Interviewer: A phenylalanine sits on a strand amid the hydrophobic residues of this site. The target is a nuclear transport factor 2 family protein from Flavobacterium: MKIKTVCADKMILQSISESSVKGNKLSNESAAEFYKSIATIPSTMKFQEKILSYNIQIDGTMAHVWTPYEFYLNDKLSHTGVNTFTLFKEKDSWKIIYLIDTRRK

The starting antibody Fv is: VH: EVQLQQSGAELVKPGASVKLSCTASGFSSKYLLIHWVKQRPEQGLEWIGRILPGYDDIKYDPKFQGKATITADTSSNSAYLQLSSLTSEDTAVYYCSREDGKIPLAYWGQGTLVTVSA VL: DIQMTQSPSSLSASLGGKVTITCKASQDIKDKLAWYQHKPGKGPRLLIHYASKLLPGIPSRFSGSGSGRDYSFSISNLEPEDIATYYCLQTYDGPTFGGGTKLEIK

Folding the sequences together gives this model.
């Protein structure tokens, strides 16, 4: 699976869920859970993430990427937020070592 | 290996509400659909609705709009079915079911009997 | 929504025999049809998905076929354990169960 080749073995993945009703919550997800979730995406659901812009900062073998996004389920807007990626250049390729996003409806 | 454990039987009065639970064990994913299904005595199975917990995305059969409320708690690997304004028509066994990758409604709980009696 | 018409509603057959149950959808469901066995006191058991694909561990005497709107389910070489109610389920849109077929062995 190509996504495993762009993610570091010990990648840290977190998500911030913001809600005026349920409050703001930080959650953690292991890389293994993330890979499982991608493999089990329901065939009856259409997932689409629209990246609105990219802001990239590079310092040597480290990069930070900021991407505001819109996420759609079955062509309806589900939530919006920002993805942030921290990457490390390992030999000839960049690997994601940390991902945190925000999600709001 | 996946097991769905449902809450125990309920005996409730007309007009009340009840909240049923379904807890998954084995492997957990908030990105798998969880479905609820109703079976009245001597009648067939009826799909109520489903939730995709990781996105809090919920769909109901139109017949259950206003009657059923489906929620989930990803931290406890649980889904819930709340039934409001209970009548005798709500007396039934309620099942939860989870998909397995591309196989919808693959795993099923044991069912929860709800009896609505004056 | 998609209506599923399952026939017959009940049937009686002899051990070792064969039965066939049909489901007709109100529209093309693109082979997204499953067959379940349901016995009292237990949750339904998935036997066949995608019209004809048998689940692991299900005996080969169970079979499914069909396409478009018209689907069939058969049990050959009937055994006492096959006494149950059988349901089709379309999973194309919103899913919808057929009315069920109660099978008795005489």
């Amino acid at each position: 699976m190509k996504i495993k080749t762009v993610c570091a073995d010990k990648m840290i993945l977190q998500s911030i869920s913001e809600s005026s009703v349920k409050g703001n919550k930080l959650s953690n997800e292991s890389a293994a859970e993330f890979y499982k979730s991608i493999a089990t995406i329901p065939s009856t659901m259409k997932f689409q993430e629209k990246i609105l812009s990219y802001n990239i900062q590079i310092d040597g073998t480290m990069a930070h990427v900021w991407t505001p996004y819109e996420f759609y389920l079955n062509d309806k807007l589900s939530h919006t937020g920002v993805n942030t990626f921290t990457l490390f250049k390992e030999k000839d390729s960049w690997k994601i070592i940390y991902l945190i996003d925000t999600r709001r409806k | 290996e996946v097991q769905l454990q449902q809450s125990g039987a309920e005996l409730v009065k007309p007009g009340a509400s009840v909240k049923l639970s379904c807890t998954a064990s084995g492997f957990s994913s908030k990105y798998l659909l969880i479905h609820w299904v109703k079976q009245r005595p001597e009648q067939g199975l009826e799909w109520i609705g489903r939730i995709l917990p990781g996105y809090d995305d919920i769909k109901y059969d139109p017949k259950f709009q206003g009657k059923a409320t489906i929620t989930a708690d990803t931290s406890s690997n649980s889904a819930y079915l709340q039934l409001s304004s209970l009548t005798s028509e709500d007396t039934a066994v309620y099942y939860c079911s989870r998909e397995d990758g591309k196989i919808p409604l693959a795993y099923w709980g044991q069912g929860t009997l709800v009896t609505v009696s004056a | 929504d998609i209506q599923m018409t399952q026939s017959p509603s009940s049937l009686s057959a002899s051990l070792g025999g064969k039965v066939t149950i049909t489901c007709k959808a109100s529209q093309d469901i693109k082979d997204k049809l499953a067959w379940y066995q349901h016995k009292p006191g237990k949750g339904p058991r998935l036997l066949i998905h995608y019209a004809s694909k048998l689940l692991p561990g299900i005996p080969s005497r169970f079979s499914g076929s069909g396409s478009g709107r018209d689907y069939s389910f058969s049990i050959s070489n009937l055994e006492p354990e096959d006494i149950a109610t059988y349901y089709c389920l379309q999973t194309y849109d919103g899913p919808t169960f057929g009315g069920g077929t109660k099978l008795e062995i005489k």

What meets that phenylalanine?

Designer: Numbering sequentially along each chain, it is target Phe47, and heavy-chain Leu52 and Tyr55 rest against it. All structures and binding outcomes here are computed predictions, untested by experiment.

Interviewer: What does heavy-chain lysine 30 to tyrosine do?

Designer: The lysine grazes target Ser27. The mutant is predicted to bind worse. It has no reliable pose, so the contacts offer no explanation.

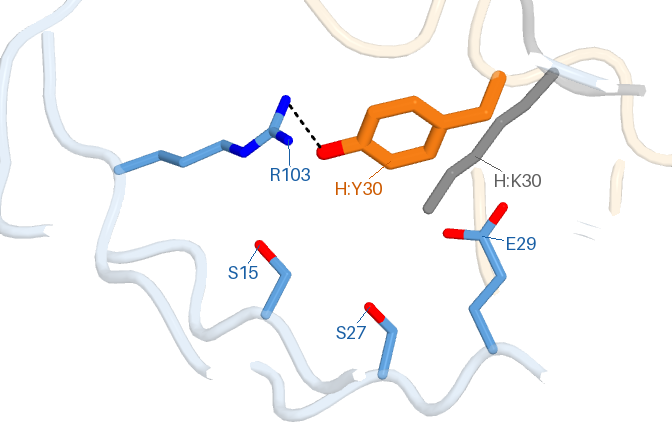
Heavy-chain lysine 30 to tyrosine near target Ser27 and Glu29, with the old side chain gray, the new orange and the target blue. Here and below, any dashes link polar atoms that lie close in one sampled model; the description keeps to bonds found in a majority of the models.

Interviewer: And heavy-chain tyrosine 55 to histidine?

Designer: The tyrosine lies against target Phe47, Phe71, Leu73 and His79. Predicted binding worsens. The pose is uncertain, but a smaller, more polar ring may suit this largely hydrophobic patch poorly.

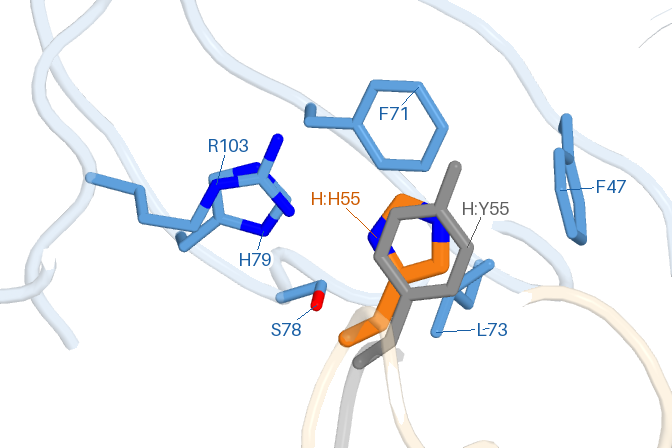
Heavy-chain tyrosine 55 to histidine beside target Phe47, Phe71, Leu73 and His79.

Interviewer: What about heavy-chain leucine 32 to glutamine and leucine 52 to aspartate, with light-chain threonine 91 to tyrosine?

Designer: Leu32 touches target Thr40, Leu52 meets target Met45 and Phe47, and Thr91 brushes target Thr44. This mutant is predicted to bind worse and cannot be placed confidently. Burying aspartate's charge could be costly, though no edit is isolated.

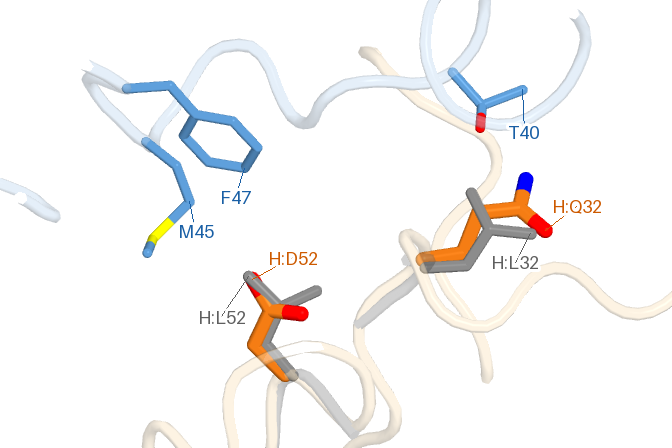
Heavy-chain leucine 52 to aspartate and leucine 32 to glutamine, overlaid on the parent's pose by target Thr40, Met45 and Phe47.

Interviewer: Heavy-chain glycine 54 to phenylalanine?

Designer: The glycine hardly reaches target Arg103. The mutant is predicted to bind better and becomes the parent sequence. The ring lies against Arg103, probably filling empty space. Heavy-chain Tyr31 gains target Thr40, Pro42 and Phe47, while heavy-chain Leu32 loses Thr40.

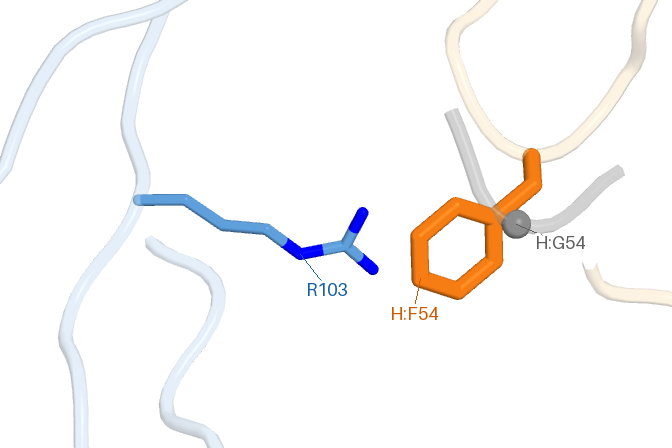
Heavy-chain glycine 54 to phenylalanine beside target Arg103.

Interviewer: Heavy-chain aspartate 100 to glutamate and lysine 102 to glutamate, with light-chain proline 95 to tyrosine?

Designer: Only Lys102 has a steady contact, a backbone hydrogen bond with target Ser43. Predicted binding improves, so all three carry forward. Glu100 grazes target Thr40, Glu102 rests on Ser43, and Tyr95 hydrogen-bonds to target Thr44. Heavy-chain Ser29 also bonds to Thr40. These hydroxyl pairings may help, but the credit cannot be divided.

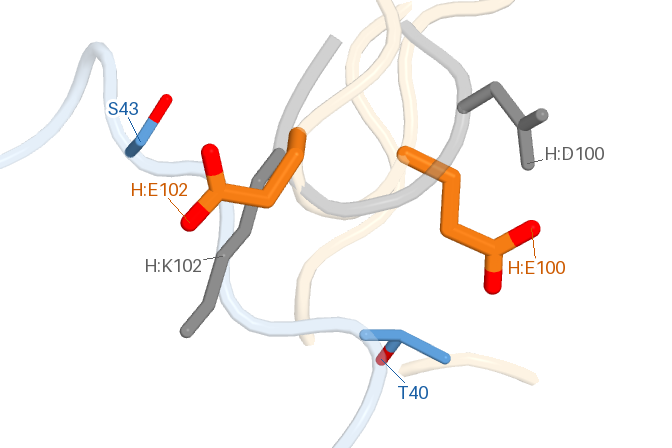
Heavy-chain lysine 102 and aspartate 100, each changed to glutamate, near target Thr40 and Ser43.

Interviewer: How about heavy-chain leucine 33 to threonine, phenylalanine 54 to tyrosine and aspartate 56 to glutamine?

Designer: They contact target Pro42, Arg103 and Lys105 respectively, the last through a backbone hydrogen bond. The mutant is predicted to bind far worse, with no dependable pose. Lost hydrophobic contact at Pro42 is one possible cause.

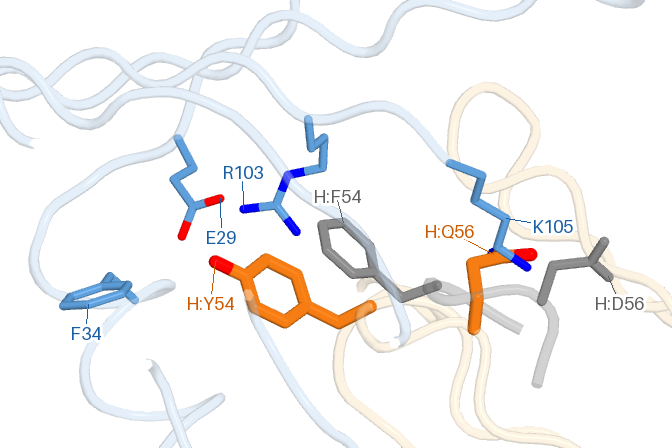
Heavy-chain phenylalanine 54 to tyrosine and aspartate 56 to glutamine near target Arg103 and Lys105.

Interviewer: Heavy-chain glutamate 102 to methionine?

Designer: The glutamate leans on target Ser43. Predicted binding is about the same, so the parent sequence stays. Methionine makes the same contact, suggesting charge matters little here.

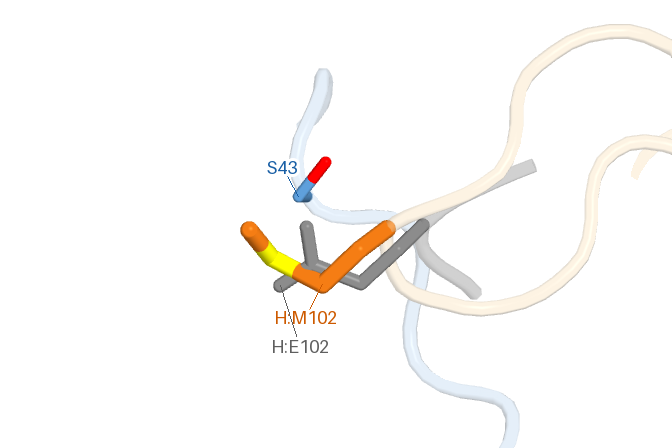
Heavy-chain glutamate 102 to methionine beside target Ser43.

Interviewer: And heavy-chain leucine 52 to tyrosine, tyrosine 55 to serine and glycine 101 to arginine?

Designer: Leu52 touches target Phe47, Tyr55 covers its hydrophobic patch, and Gly101 bonds backbone to backbone with target Thr40 and Ser43. Far worse binding is predicted. Tyr52 adds target Met45 and Arg101 adds target Ala39, but Ser55 keeps only a backbone bond with target Lys105. Uncovering the patch may outweigh those gains, and heavy-chain Lys30 now sits near the like charge of target Arg103.

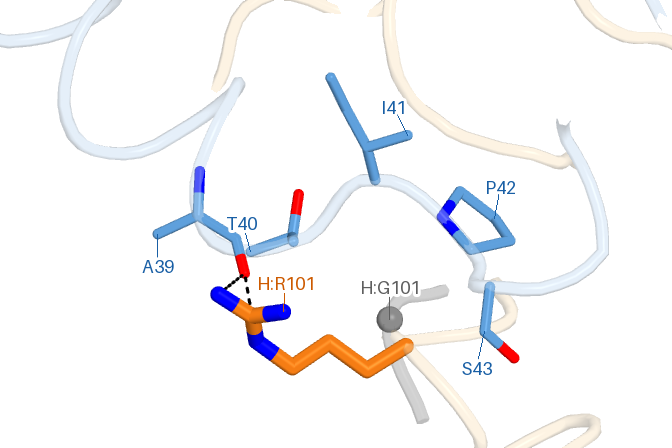
Heavy-chain glycine 101 to arginine near target Ala39, Thr40 and Ser43.

Interviewer: Heavy-chain arginine 50 to tryptophan?

Designer: The arginine contacts target Met45. This mutant is predicted to bind better and is kept. Tryptophan spans target Met45 and Leu73, plausibly a better match for nonpolar surface. Heavy-chain Asp56 and Asp57 gain salt bridges to target Lys22 and Lys105 respectively, although heavy-chain Tyr55 leaves target Phe47 and Leu73.

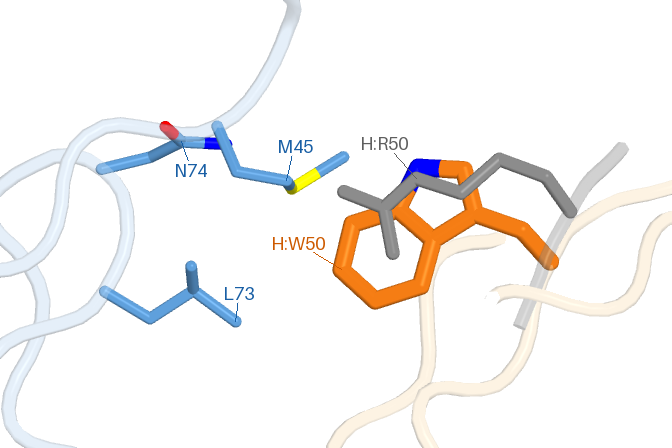
Heavy-chain arginine 50 to tryptophan near target Met45 and Leu73.

Interviewer: What of heavy-chain phenylalanine 27 to tyrosine and aspartate 57 to threonine?

Designer: Phe27 touches target Lys36 and Thr40. Asp57 touches target Leu73, hydrogen-bonds to target Ser78 and pairs with target Lys105. Predicted binding is far worse, and the pose is unresolved. Threonine cannot form that salt bridge, though either edit could be responsible.

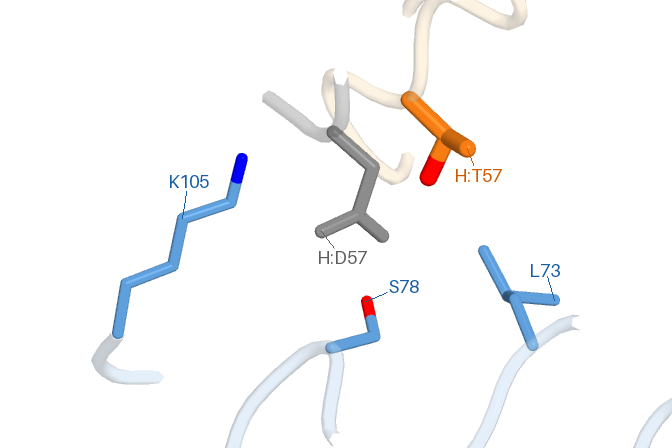
Heavy-chain aspartate 57 to threonine near target Leu73, Ser78 and Lys105.

Interviewer: Heavy-chain tyrosine 31 to leucine, leucine 52 to isoleucine and glutamate 99 to arginine?

Designer: Tyr31 meets target Ser37, Ile41 and Phe47, Leu52 shares Phe47, and Glu99 touches target Pro42 and bonds to target Thr44. The mutant is predicted to bind far worse. Without a trustworthy pose, the lost ring and reversed charge are only suspects.

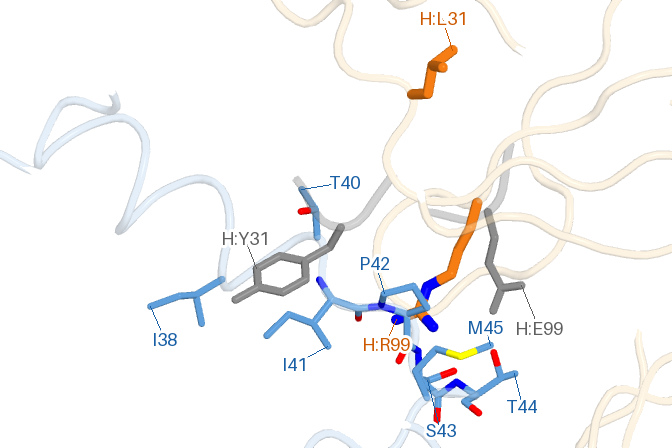
Heavy-chain tyrosine 31 to leucine and glutamate 99 to arginine, overlaid on the parent's pose by target Ile41, Pro42 and Thr44.

Interviewer: Heavy-chain lysine 30 to arginine, with light-chain threonine 91 to tyrosine?

Designer: Lys30 now forms a salt bridge with target Glu29, and Thr91 skims target Thr44. The pair is predicted to bind better and joins the parent sequence. Arg30 keeps the bridge and reaches target Phe34, while Tyr91 settles against Thr44. The extra packing may outweigh hydrogen bonds lost at target Thr40 and Ser43.

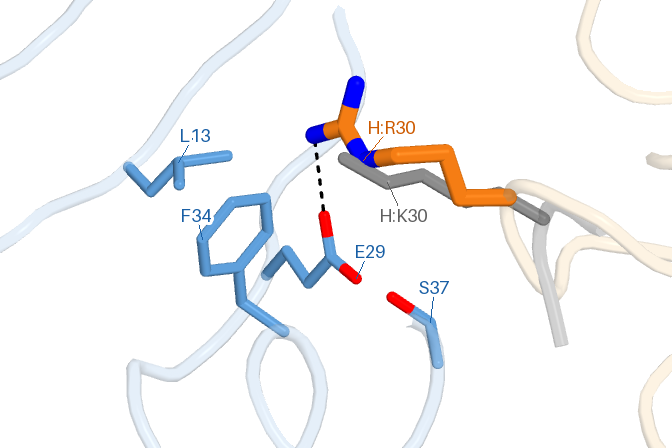
Heavy-chain lysine 30 to arginine near target Glu29 and Phe34.

Interviewer: And heavy-chain leucine 52 to methionine?

Designer: The leucine rests on target Phe47. Predicted binding hardly moves, so the edit is set aside. Methionine adds target Met45 and Leu73, perhaps offset by contacts lost elsewhere with target Ile38 and Phe71.

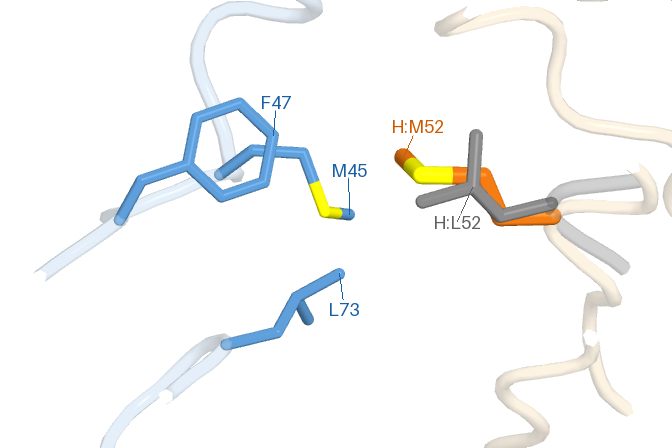
Heavy-chain leucine 52 to methionine near target Met45, Phe47 and Leu73.

Interviewer: Light-chain aspartate 31 to asparagine?

Designer: The aspartate has no lasting target contact. Predicted binding is essentially unchanged, and the parent sequence stands. Asparagine likewise seems too distant to matter.

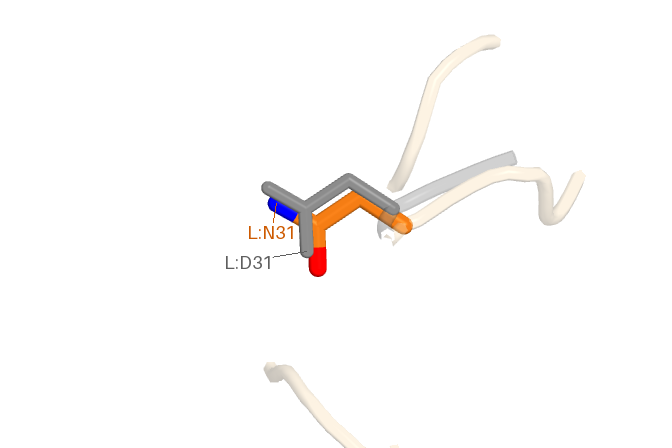
Light-chain aspartate 31 to asparagine, with no target residue close enough to draw.

Interviewer: What about heavy-chain leucine 52 to methionine, aspartate 56 to glycine and isoleucine 103 to histidine, with light-chain aspartate 93 to serine?

Designer: Leu52 touches target Phe47, and Asp56 has a salt bridge to target Lys22 and a backbone bond with target Lys105. The others lack steady contacts. The mutant is predicted to bind better, and all four edits stay. Met52 spans target Pro42, Met45, Phe47 and Leu73, Gly56 grazes Lys105, and His103 and Ser93 remain unengaged. Methionine alone changes little, so the gain probably involves the other edits, though the contacts do not show how.

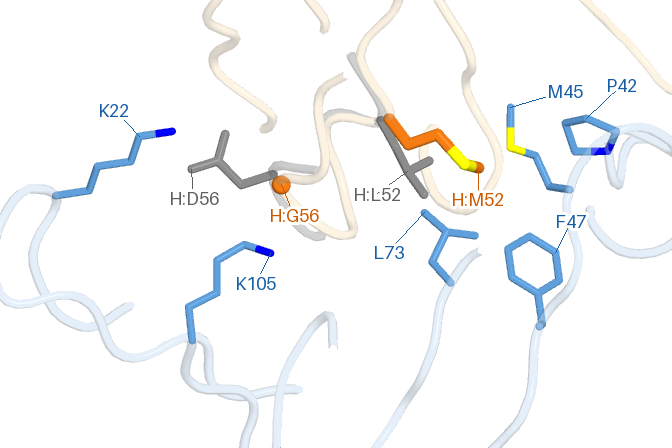
Heavy-chain leucine 52 to methionine and aspartate 56 to glycine near target Lys22, Met45, Phe47 and Lys105.

Interviewer: Which design is best overall?

Designer: That mutant, predicted to bind far better than the start, with a confidently modelled interface: VH: EVQLQQSGAELVKPGASVKLSCTASGFSSRYLLIHWVKQRPEQGLEWIGWIMPFYGDIKYDPKFQGKATITADTSSNSAYLQLSSLTSEDTAVYYCSREEGEHPLAYWGQGTLVTVSA VL: DIQMTQSPSSLSASLGGKVTITCKASQDIKDKLAWYQHKPGKGPRLLIHYASKLLPGIPSRFSGSGSGRDYSFSISNLEPEDIATYYCLQYYSGYTFGGGTKLEIK

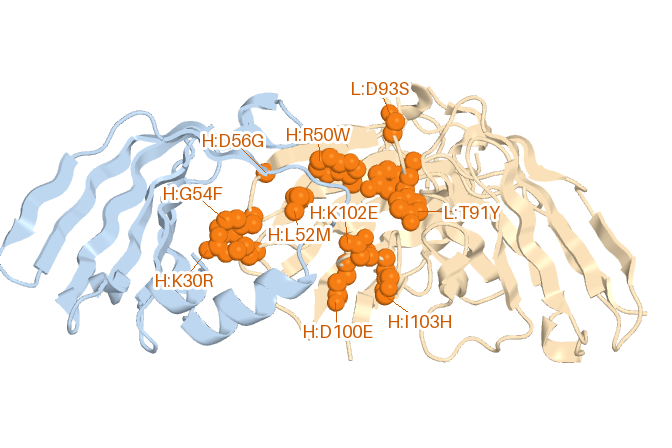
The final complex, with the target pale blue, the binder pale orange and side chains differing from the start as orange spheres.

Interviewer: So what does this target want from a binder?

Designer: The predictions favor large hydrophobic side chains over target Pro42, Met45, Phe47 and Leu73, supplied by heavy-chain Tyr31, Leu33, Trp50 and Met52. They also favor aromatic rings at heavy-chain 54, against target Arg103, and heavy-chain 55, against target Phe71 and His79. Only Phe54 and Trp50 show gains as single edits.

Around that core, they favor complementary charges, with heavy-chain Arg30 facing target Glu29 and heavy-chain Asp57 facing target Lys105. Target Thr40, Ser43 and Thr44 take hydrogen bonds from heavy-chain Glu99, Gly101 and Glu102 and light-chain Tyr95.

In the heavy chain, the predictions argue against tyrosine at 30 and histidine at 55. Less certainly, because the edits come in groups, they discourage small polar residues at 33, 52 and 55, and removing the acids at 57 and 99.